The target was the RNA recognition motif (RRM) domain of cytoplasmic polyadenylation element-binding protein 2 from Caenorhabditis briggsae. The site considered here spanned helical and strand segments and a connecting loop, and the binder was an antibody Fv.

Target sequence: MVAFIGGVPRPLKAVELAHFFEQTYGNVVCVGIDIDNKFKYPRGSGRVAFSNYHAYVQAITDRYIVLDHEDIHKRVEIKPYFF

Starting heavy and light chains: VH: EVQLVQSGAEVKKPGESLNISCKASGYTDEYLRLAWVRQLPGKGLEWMGIIYFLVSVARYSPSFQGQVTISADKSISTAYLQWRSLKASDSAVYYCARVNNEDHSLDLWGRGTLVTVSS VL: QSVLTQPPSVSGAPGQRVTISCAGSSSNLGRGGEVYWYQQLPGTAPKLLIYGNNKRPSGVPDRFSGSKSGTSASLAITGLQAEDEADYYCQSHDRRLPNAIVFGTGTKVTVL

Backbone model:
């Protein structure tokens, strides 16, 4: 039950991404911010794994939300992650 | 053309149960979300909750948590608003409205169901 | 307990401009939050007038316009007509509660 998050703000850390989605939808068991392998900087996307199917479905159904953390407020897109 | 068709007006006594419905006629999107909105006589709009059809999960306004049950039958594209025991203060018009999947507006509304609860 | 505050009523003569304010907070209208506006004609269901702060759905006349700045929003009606006499509600989402819907207190527009 993994969601792809597009438009992740560059200053945002993985723990902050996890906390935001956990507060909004439900328990998050794994999170990652996508990194350029060569230069080791964020690409602007990430992944969030939910432990609860209902939280996952609500997130991907909402599709667009405003990520609001400290000075960061940016619209992000939530899509199903396909392996 | 998509329409939200709500069940007819209800006249009830305090303590009775009630189930009112909202059918999304002509709709096939599996990501359907419907909001229930109360309007007390002469008052404004109050959000009660939202139902996610795909998983039949409702999220409630804190003011309505435990006061009503919101559910859906996705096989017939129908949402329900249910009371176990009506109070006179439940007399109102109840609207259902579609939450637009892209912009989150309430872009389509039912005509409302008038519920009158009196002795 | 989030609420959007609107004046209870506004009035104007035919052809004039009226504005309706909508005051919120950082958790709903602030920080990139969006405002929506609904018109409710007497005895009818609400109808979407404005979404995304300032966008009109097809069929809504351009004399209706919306704006948002900080934690406040405004709906303007220019060229006021008798059929504009209705109740108007702003709406946003409260991000402190899992995207909870929040309505304004409502404004009655009277055409003199």
């Amino acid at each position: 039950m993994v969601a792809f998050i597009g438009g992740v703000p560059r200053p945002l850390k993985a723990v902050e991404l996890a906390h935001f989605f956990e507060q909004t939808y439900g328990n998050v068991v794994c999170v990652g911010i996508d990194i350029d392998n060569k230069f080791k900087y964020p690409r602007g996307s990430g992944r969030v794994a939910f432990s609860n199917y209902h939280a996952y479905v609500q997130a991907i159904t909402d599709r667009y939300i405003v990520l609001d953390h400290e000075d960061i407020h940016k619209r992000v897109e939530i899509k199903p992650y396909f392996f | 053309e998509v329409q939200l068709v709500q069940s007819g007006a209800e006249v009830k006594k305090p303590g009775e149960s009630l189930n009112i419905s909202c059918k999304a006629s002509g709709y096939t999107d599996e990501y359907l979300r419907l909001a229930w909105v109360r309007q007390l006589p002469g008052k404004g709009l109050e959000w009660m909750g939202i139902i996610y059809f795909l998983v039949s999960v409702a999220r409630y306004s804190p003011s309505f948590q435990g006061q009503v049950t919101i559910s859906a039958d996705k096989s017939i594209s129908t949402a329900y608003l249910q009371w176990r025991s009506l109070k006179a203060s439940d007399s109102a018009v109840y609207y259902c409205a579609r939450v637009n999947n892209e912009d989150h507006s309430l872009d389509l509304w039912g005509r409302g169901t008038l519920v009158t609860v009196s002795s | 307990q989030s609420v959007l505050t609107q004046p209870p009523s506004v009035s104007g003569a035919p052809g004039q401009r009226v504005t309706i304010s909508c005051a919120g907070s950082s958790s709903n209208l602030g920080r990139g939050g969006e405002v929506y506006w609904y018109q409710q004609l007497p005895g009818t269901a609400p109808k979407l007038l404005i979404y995304g702060n300032n966008k009109r759905p097809s069929g809504v006349p351009d004399r209706f316009s919306g704006s948002k700045s900080g934690t406040s929003a405004s709906l303007a009606i220019t060229g006021l007509q008798a059929e504009d006499e209705a109740d108007y509600y702003c709406q946003s989402h409260d991000r402190r509660l899992p995207n909870a819907i929040v309505f304004g207190t409502g404004t009655k527009v009277t055409v003199l």

All structures and outcomes below were predicted by a model, and none was measured. Residues are numbered sequentially along each chain, not by an antibody convention. Each candidate was built from, and compared with, the best design so far, called the reference.

The first candidate changed light-chain R to G at position 96, in CDR-L3. The starting design had no reliable pose, so the arginine's contacts were unknown. Predicted binding dropped. The candidate could not be placed reliably either, which left the result unexplained.

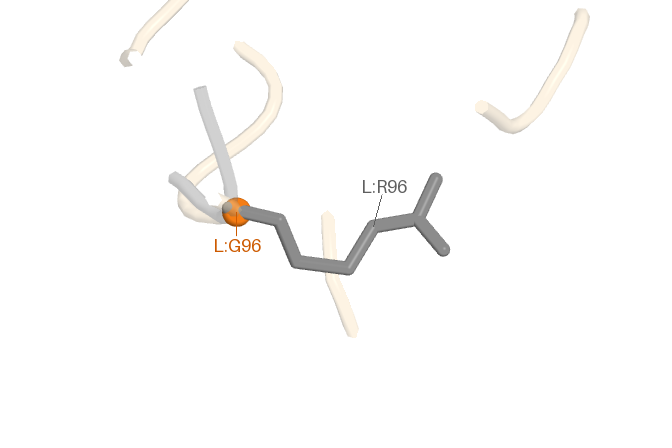
Light-chain R to G at position 96, with no target residue near enough to draw; close-ups show old side chains in gray, new ones in orange and target residues in blue. Only one of the repeated predictions is pictured each time, with dashes for its possible hydrogen bonds; the description keeps to bonds found in a majority of the models.

The second candidate changed light-chain G to R at position 32 (CDR-L1) and R to N at position 95 (CDR-L3), neither with known contacts. Against the reference, its predicted binding was weaker. The pose remained uncertain, and the two effects could not be separated.

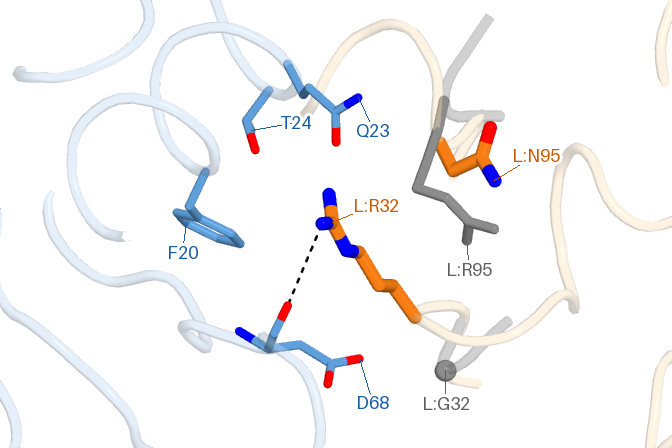
Light-chain G to R at position 32 and R to N at position 95, with target F20, Q23, T24 and D68.

The third candidate combined heavy-chain V to D at position 57 (CDR-H2) with light-chain R to Y at position 31, R to G at position 96 and N to H at position 99. None of the old residues had known partners. In the model it looked like an improvement, and it became the reference.

A defined pose now appeared. Heavy-chain D57 hydrogen-bonded to target H54 and Q58, as valine's side chain could not. Light-chain Y31 lay against target H73, while light-chain H99 hydrogen-bonded to target Y25 and D62 and packed against D62 and I65. Light-chain G96 made no lasting contact. The new polar pairings plausibly fixed the orientation, although no single substitution could be credited.

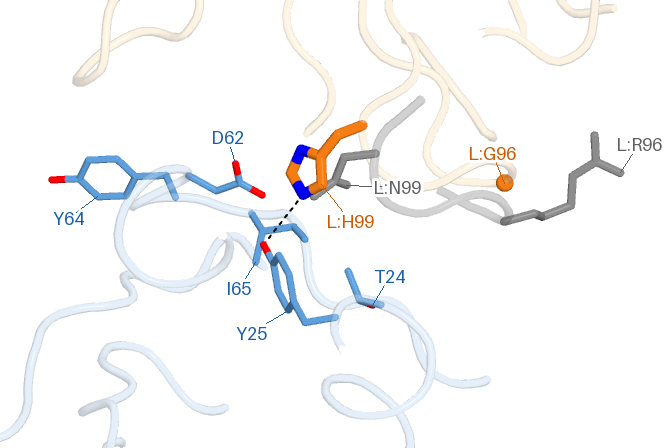
Light-chain N to H at position 99 and R to G at position 96, with target T24, Y25, D62, Y64 and I65.

The fourth candidate changed light-chain E to Y at position 34, where the glutamate had lain against target R75 in a salt bridge. It was predicted to bind far worse than the reference, and it lost the defined pose. A neutral tyrosine cannot balance arginine's charge, which suggested that the ion pair had helped locate CDR-L1.

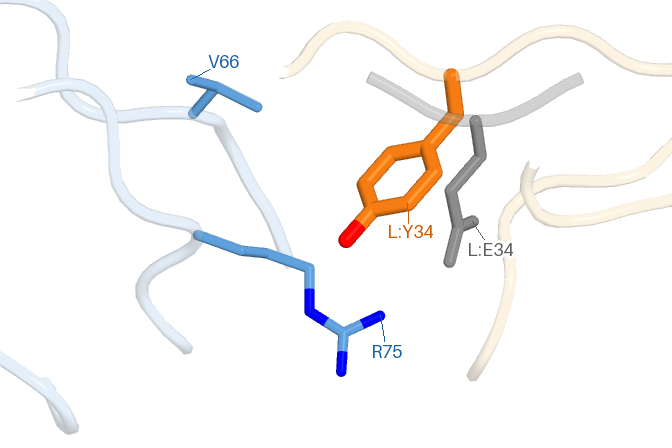
Light-chain E to Y at position 34, with target V66 and R75.

The fifth candidate changed light-chain G to R at position 32, this time alone. The glycine had made a backbone hydrogen bond to target R75. The modelled complex seemed more tightly bound, and this candidate became the reference.

The arginine rested against target H73. Light-chain Y31 gained packing and a hydrogen bond with target D68, while light-chain R95 lost its contacts with target V66 and D68. Heavy-chain R59 traded a salt bridge with target D62 for a hydrogen bond to the target T24 backbone. The benefit may have come from this wider rearrangement as much as from the arginine itself.

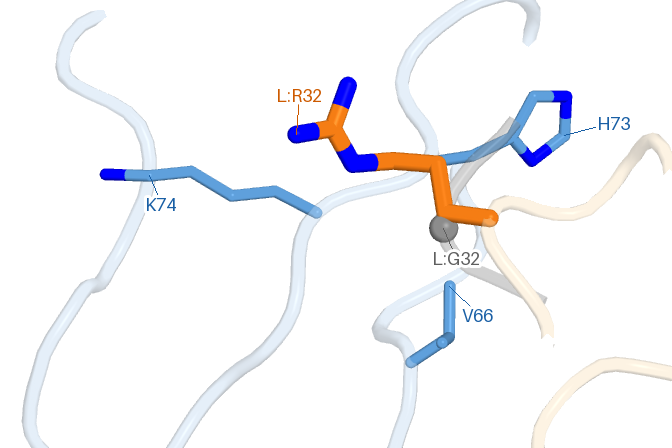
Light-chain G to R at position 32, with target V66, H73 and K74.

The sixth candidate changed heavy-chain L to Q at position 54 (CDR-H2) and N to G at position 101 (CDR-H3). The leucine had packed against target V57, and the asparagine had only grazed target R63. Predicted binding rose, and both substitutions were carried forward. The new residues kept much the same contacts, and heavy-chain R33 lost a hydrogen bond to the target T61 backbone, so the contacts did not explain the gain.

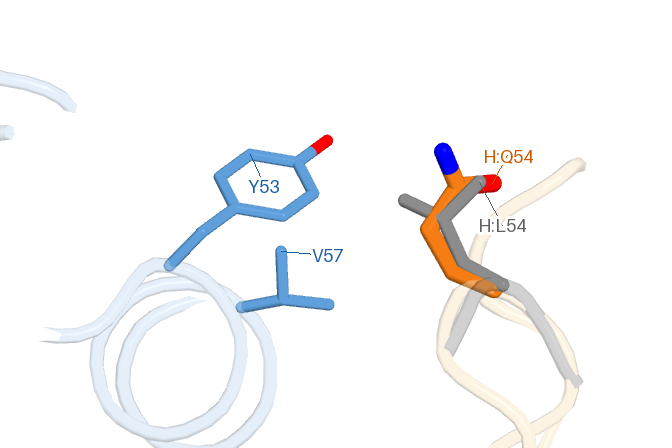
Heavy-chain L to Q at position 54, with target Y53 and V57.

The seventh candidate changed light-chain R to G at position 32 and E to Y at position 34. These residues had provided packing against target H73 and the salt bridge to target R75, respectively. Its computed binding was much weaker than that of the reference.

The pose shifted. The glycine recovered its backbone bond to target R75 and the tyrosine lay against the same residue, but light-chain Y31 lost contacts with target V66 and D68, and heavy-chain H104 lost a bond to the target Y64 backbone. Together with the fourth candidate, this suggested that aromatic packing was a poor replacement for the glutamate's charge.

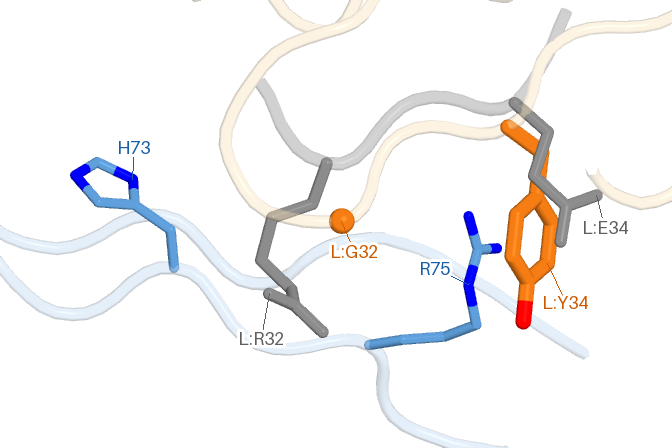
Light-chain R to G at position 32 and E to Y at position 34, with target H73 and R75.

The eighth candidate changed light-chain R to G at position 32 and G to N at position 33. The arginine had contacted target H73, whereas the glycine had no consistent partner. The prediction marked this as an improvement, and it became the reference.

Both new residues merely brushed target V66. Heavy-chain H104 gained packing against target Y64, and light-chain Y31 lost its hydrogen bond to target D68. Arginine at position 32 was evidently dispensable here, and the pair may have acted through the shape of the loop.

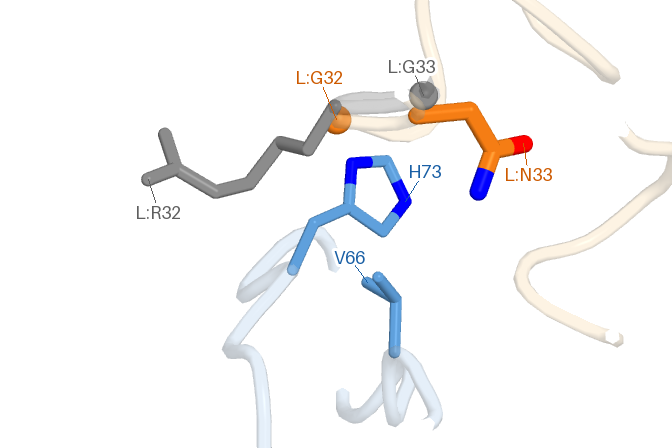
Light-chain R to G at position 32 and G to N at position 33, with target V66 and H73.

The ninth candidate changed heavy-chain H to L at position 104, in CDR-H3. The histidine had hydrogen-bonded to the target D62 backbone and packed against target Y64. Relative to the reference, it was expected to bind worse. Leucine made only glancing contact with either residue, and light-chain H99 lost its packing against target Y25. This spot probably suited a flat ring that could also form a hydrogen bond, and leucine offered neither feature.

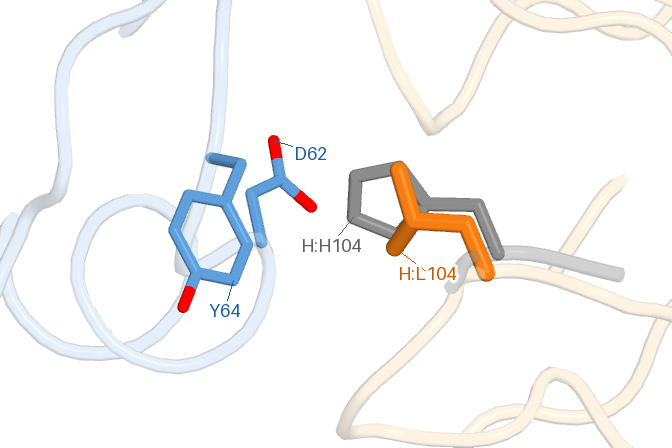
Heavy-chain H to L at position 104, with target D62 and Y64.

The tenth candidate changed heavy-chain R to L at position 59 and light-chain H to L at position 99. The arginine had hydrogen-bonded to target Q58 and the T24 backbone, and the histidine had packed against target Y25 and bonded to D62. The predicted complex seemed far more loosely bound, with no dependable pose. Leucine side chains could make none of these bonds, although the share of each loss was unknown.

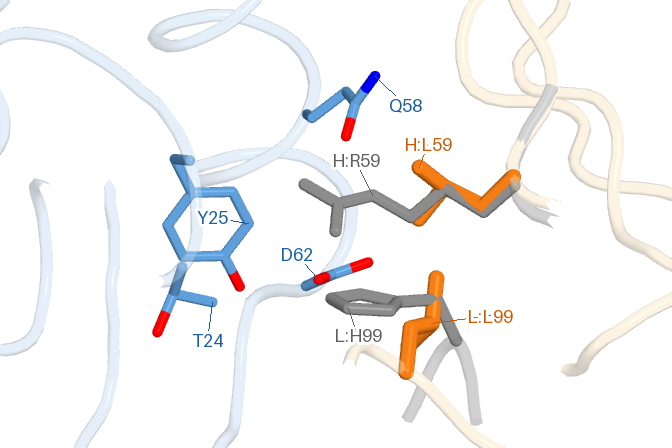
Light-chain H to L at position 99 and heavy-chain R to L at position 59, with target T24, Y25, Q58 and D62.

The eleventh candidate changed heavy-chain G to N at position 101, which lightly touched target R63, and light-chain H to G at position 99, the partner of target Y25 and D62. Predicted binding dropped sharply, and the pose became uncertain. Earlier references had held a pose with asparagine at position 101, so removal of the histidine ring was the likelier cause.

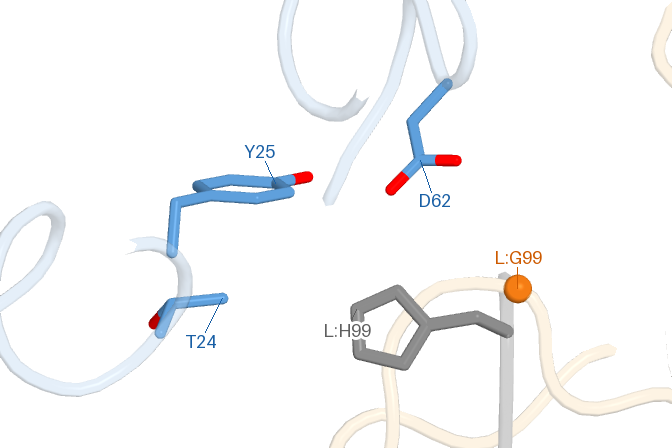
Light-chain H to G at position 99, with target T24, Y25 and D62.

The twelfth candidate changed heavy-chain Y to I at position 31 and E to G at position 102, along with light-chain G to E at position 96 and L to P at position 97. The tyrosine had packed against target I60 and T61, and the glutamate had formed a salt bridge with target R63. The glycine had by now acquired a backbone-to-backbone hydrogen bond with target V66, and the leucine had skimmed target T24. Modelled binding was far weaker than for the reference.

In a shifted pose, the isoleucine had no steady partner, while heavy-chain G102 and light-chain P97 only brushed target Y64 and Q23, respectively. Light-chain E96 sat near the similarly charged target D68, and heavy-chain D57 and R59 lost their bonds to target Q58. Lost packing, a lost ion pair and repulsion could each have contributed.

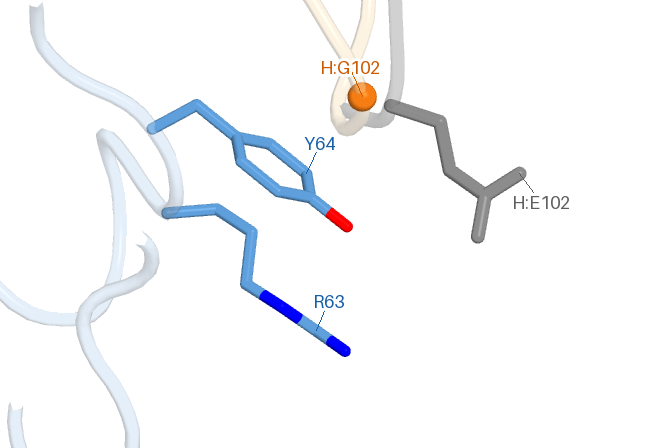
Heavy-chain E to G at position 102, with target R63 and Y64.

The thirteenth candidate changed heavy-chain Y to H at position 52 and R to L at position 59, both in CDR-H2. The tyrosine had covered target Q58, T61 and D62 and hydrogen-bonded to D62, and the arginine had bonded to target T24 and Q58. In the model this looked like a large step backward.

The binder moved, placing the histidine against target I60 and the leucine against target V57 and Q58. Heavy-chain Y31 lost its packing, and heavy-chain R33 lost its salt bridge with target D62 and approached the positive R63. The shorter side chains probably could not reach the polar partners that had held the original orientation.

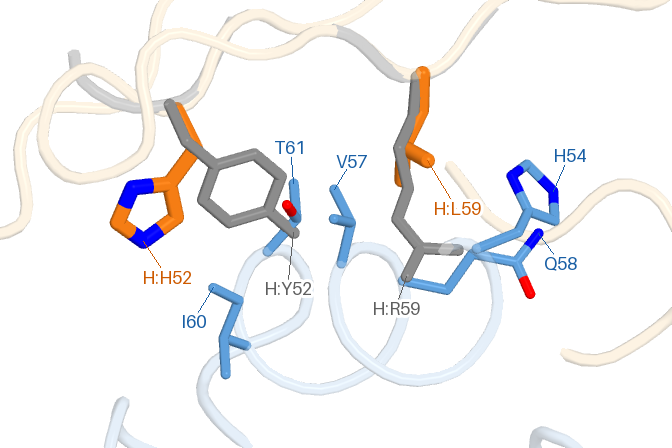
Heavy-chain Y to H at position 52 and R to L at position 59, with target H54, V57, Q58, I60 and T61.

The fourteenth candidate changed heavy-chain R to D at position 59, the partner of target T24 and Q58, and light-chain G to L at position 32, which barely reached target V66. It was predicted to bind much worse than the reference and had no reliable pose. Aspartate cannot reproduce arginine's long reach or its hydrogen-bond donors. All three candidates lacking this arginine had fared poorly, though each carried a second substitution.

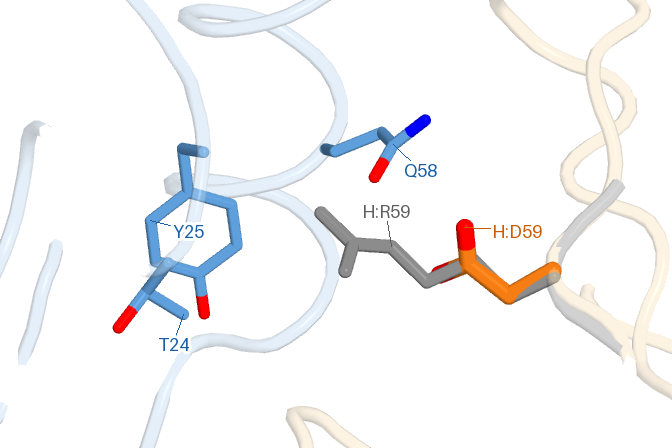
Heavy-chain R to D at position 59, with target T24, Y25 and Q58.

The fifteenth candidate changed heavy-chain G to E at position 101 and E to Y at position 102, plus light-chain Y to L at position 31 and G to L at position 96. The heavy-chain pair had met target R63 through a light touch and a salt bridge, respectively. The tyrosine had packed against target V66, D68 and H73, and the light-chain glycine had bonded to the V66 backbone. The computed complex seemed much more loosely bound and lacked a defined pose. Moving the negative charge by one position did not rescue this combination, and the individual effects remained unresolved.

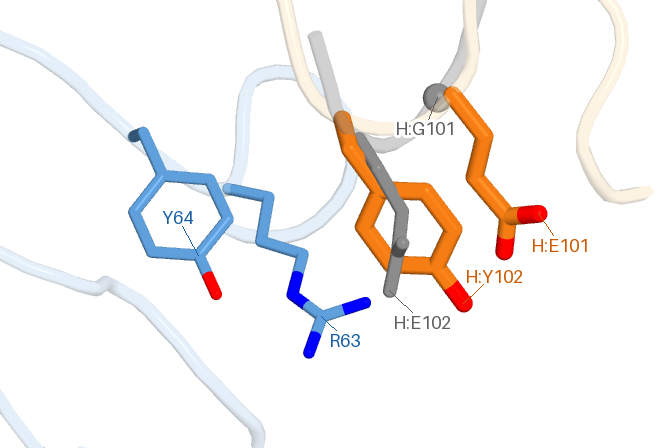
Heavy-chain E to Y at position 102 and G to E at position 101, with target R63 and Y64.

The eighth candidate therefore stood as the best design. It differed from the start by heavy-chain Q54, D57 and G101 and light-chain Y31, N33, G96 and H99. It was predicted to bind far better than the starting design, with moderate confidence in its interface.

Final heavy and light chains: VH: EVQLVQSGAEVKKPGESLNISCKASGYTDEYLRLAWVRQLPGKGLEWMGIIYFQVSDARYSPSFQGQVTISADKSISTAYLQWRSLKASDSAVYYCARVNGEDHSLDLWGRGTLVTVSS VL: QSVLTQPPSVSGAPGQRVTISCAGSSSNLGYGNEVYWYQQLPGTAPKLLIYGNNKRPSGVPDRFSGSKSGTSASLAITGLQAEDEADYYCQSHDRGLPHAIVFGTGTKVTVL

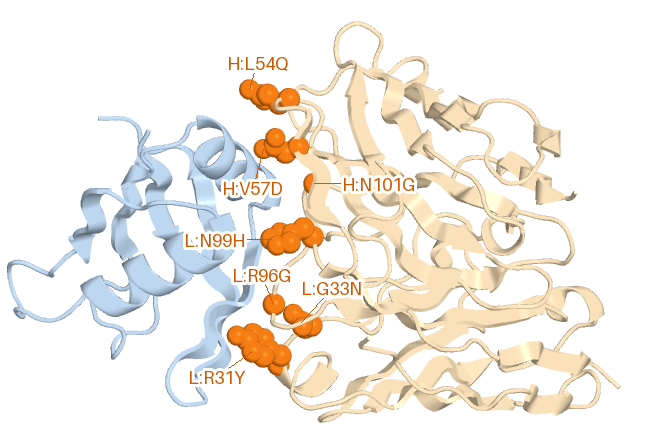
The final complex, with the target in pale blue, the binder in pale orange and side chains that differ from the start as orange spheres.

The predictions favored a binder that surrounded target D62 with complementary groups: a positive charge at heavy-chain R33, and hydrogen-bonding rings at heavy-chain Y52 and H104 and light-chain H99. The two histidines also packed against target Y64 and Y25, respectively. Along the helical surface, the favored design used heavy-chain D57 to bond with target H54 and Q58, and the long heavy-chain R59 to reach Q58 and T24. Heavy-chain Q54, V55 and Y31 covered target Y53, V57, I60 and T61. Along the strands, it used an aromatic light-chain Y31 against target V66, D68 and H73, and light-chain G96 for a backbone bond with V66.

The predictions also favored acidic residues facing the target's arginines, with heavy-chain E102 at R63 and light-chain E34 at R75, although the latter contact was seen only in earlier references. Single substitutions supported keeping light-chain E34 and heavy-chain H104, while the evidence for the other contacts came from combined changes or the modelled structure. The changes to avoid, on these predictions, were replacing hydrogen-bonding side chains with leucine or glycine at the core of the interface, removing either of those glutamates, and placing a negative charge beside target D68.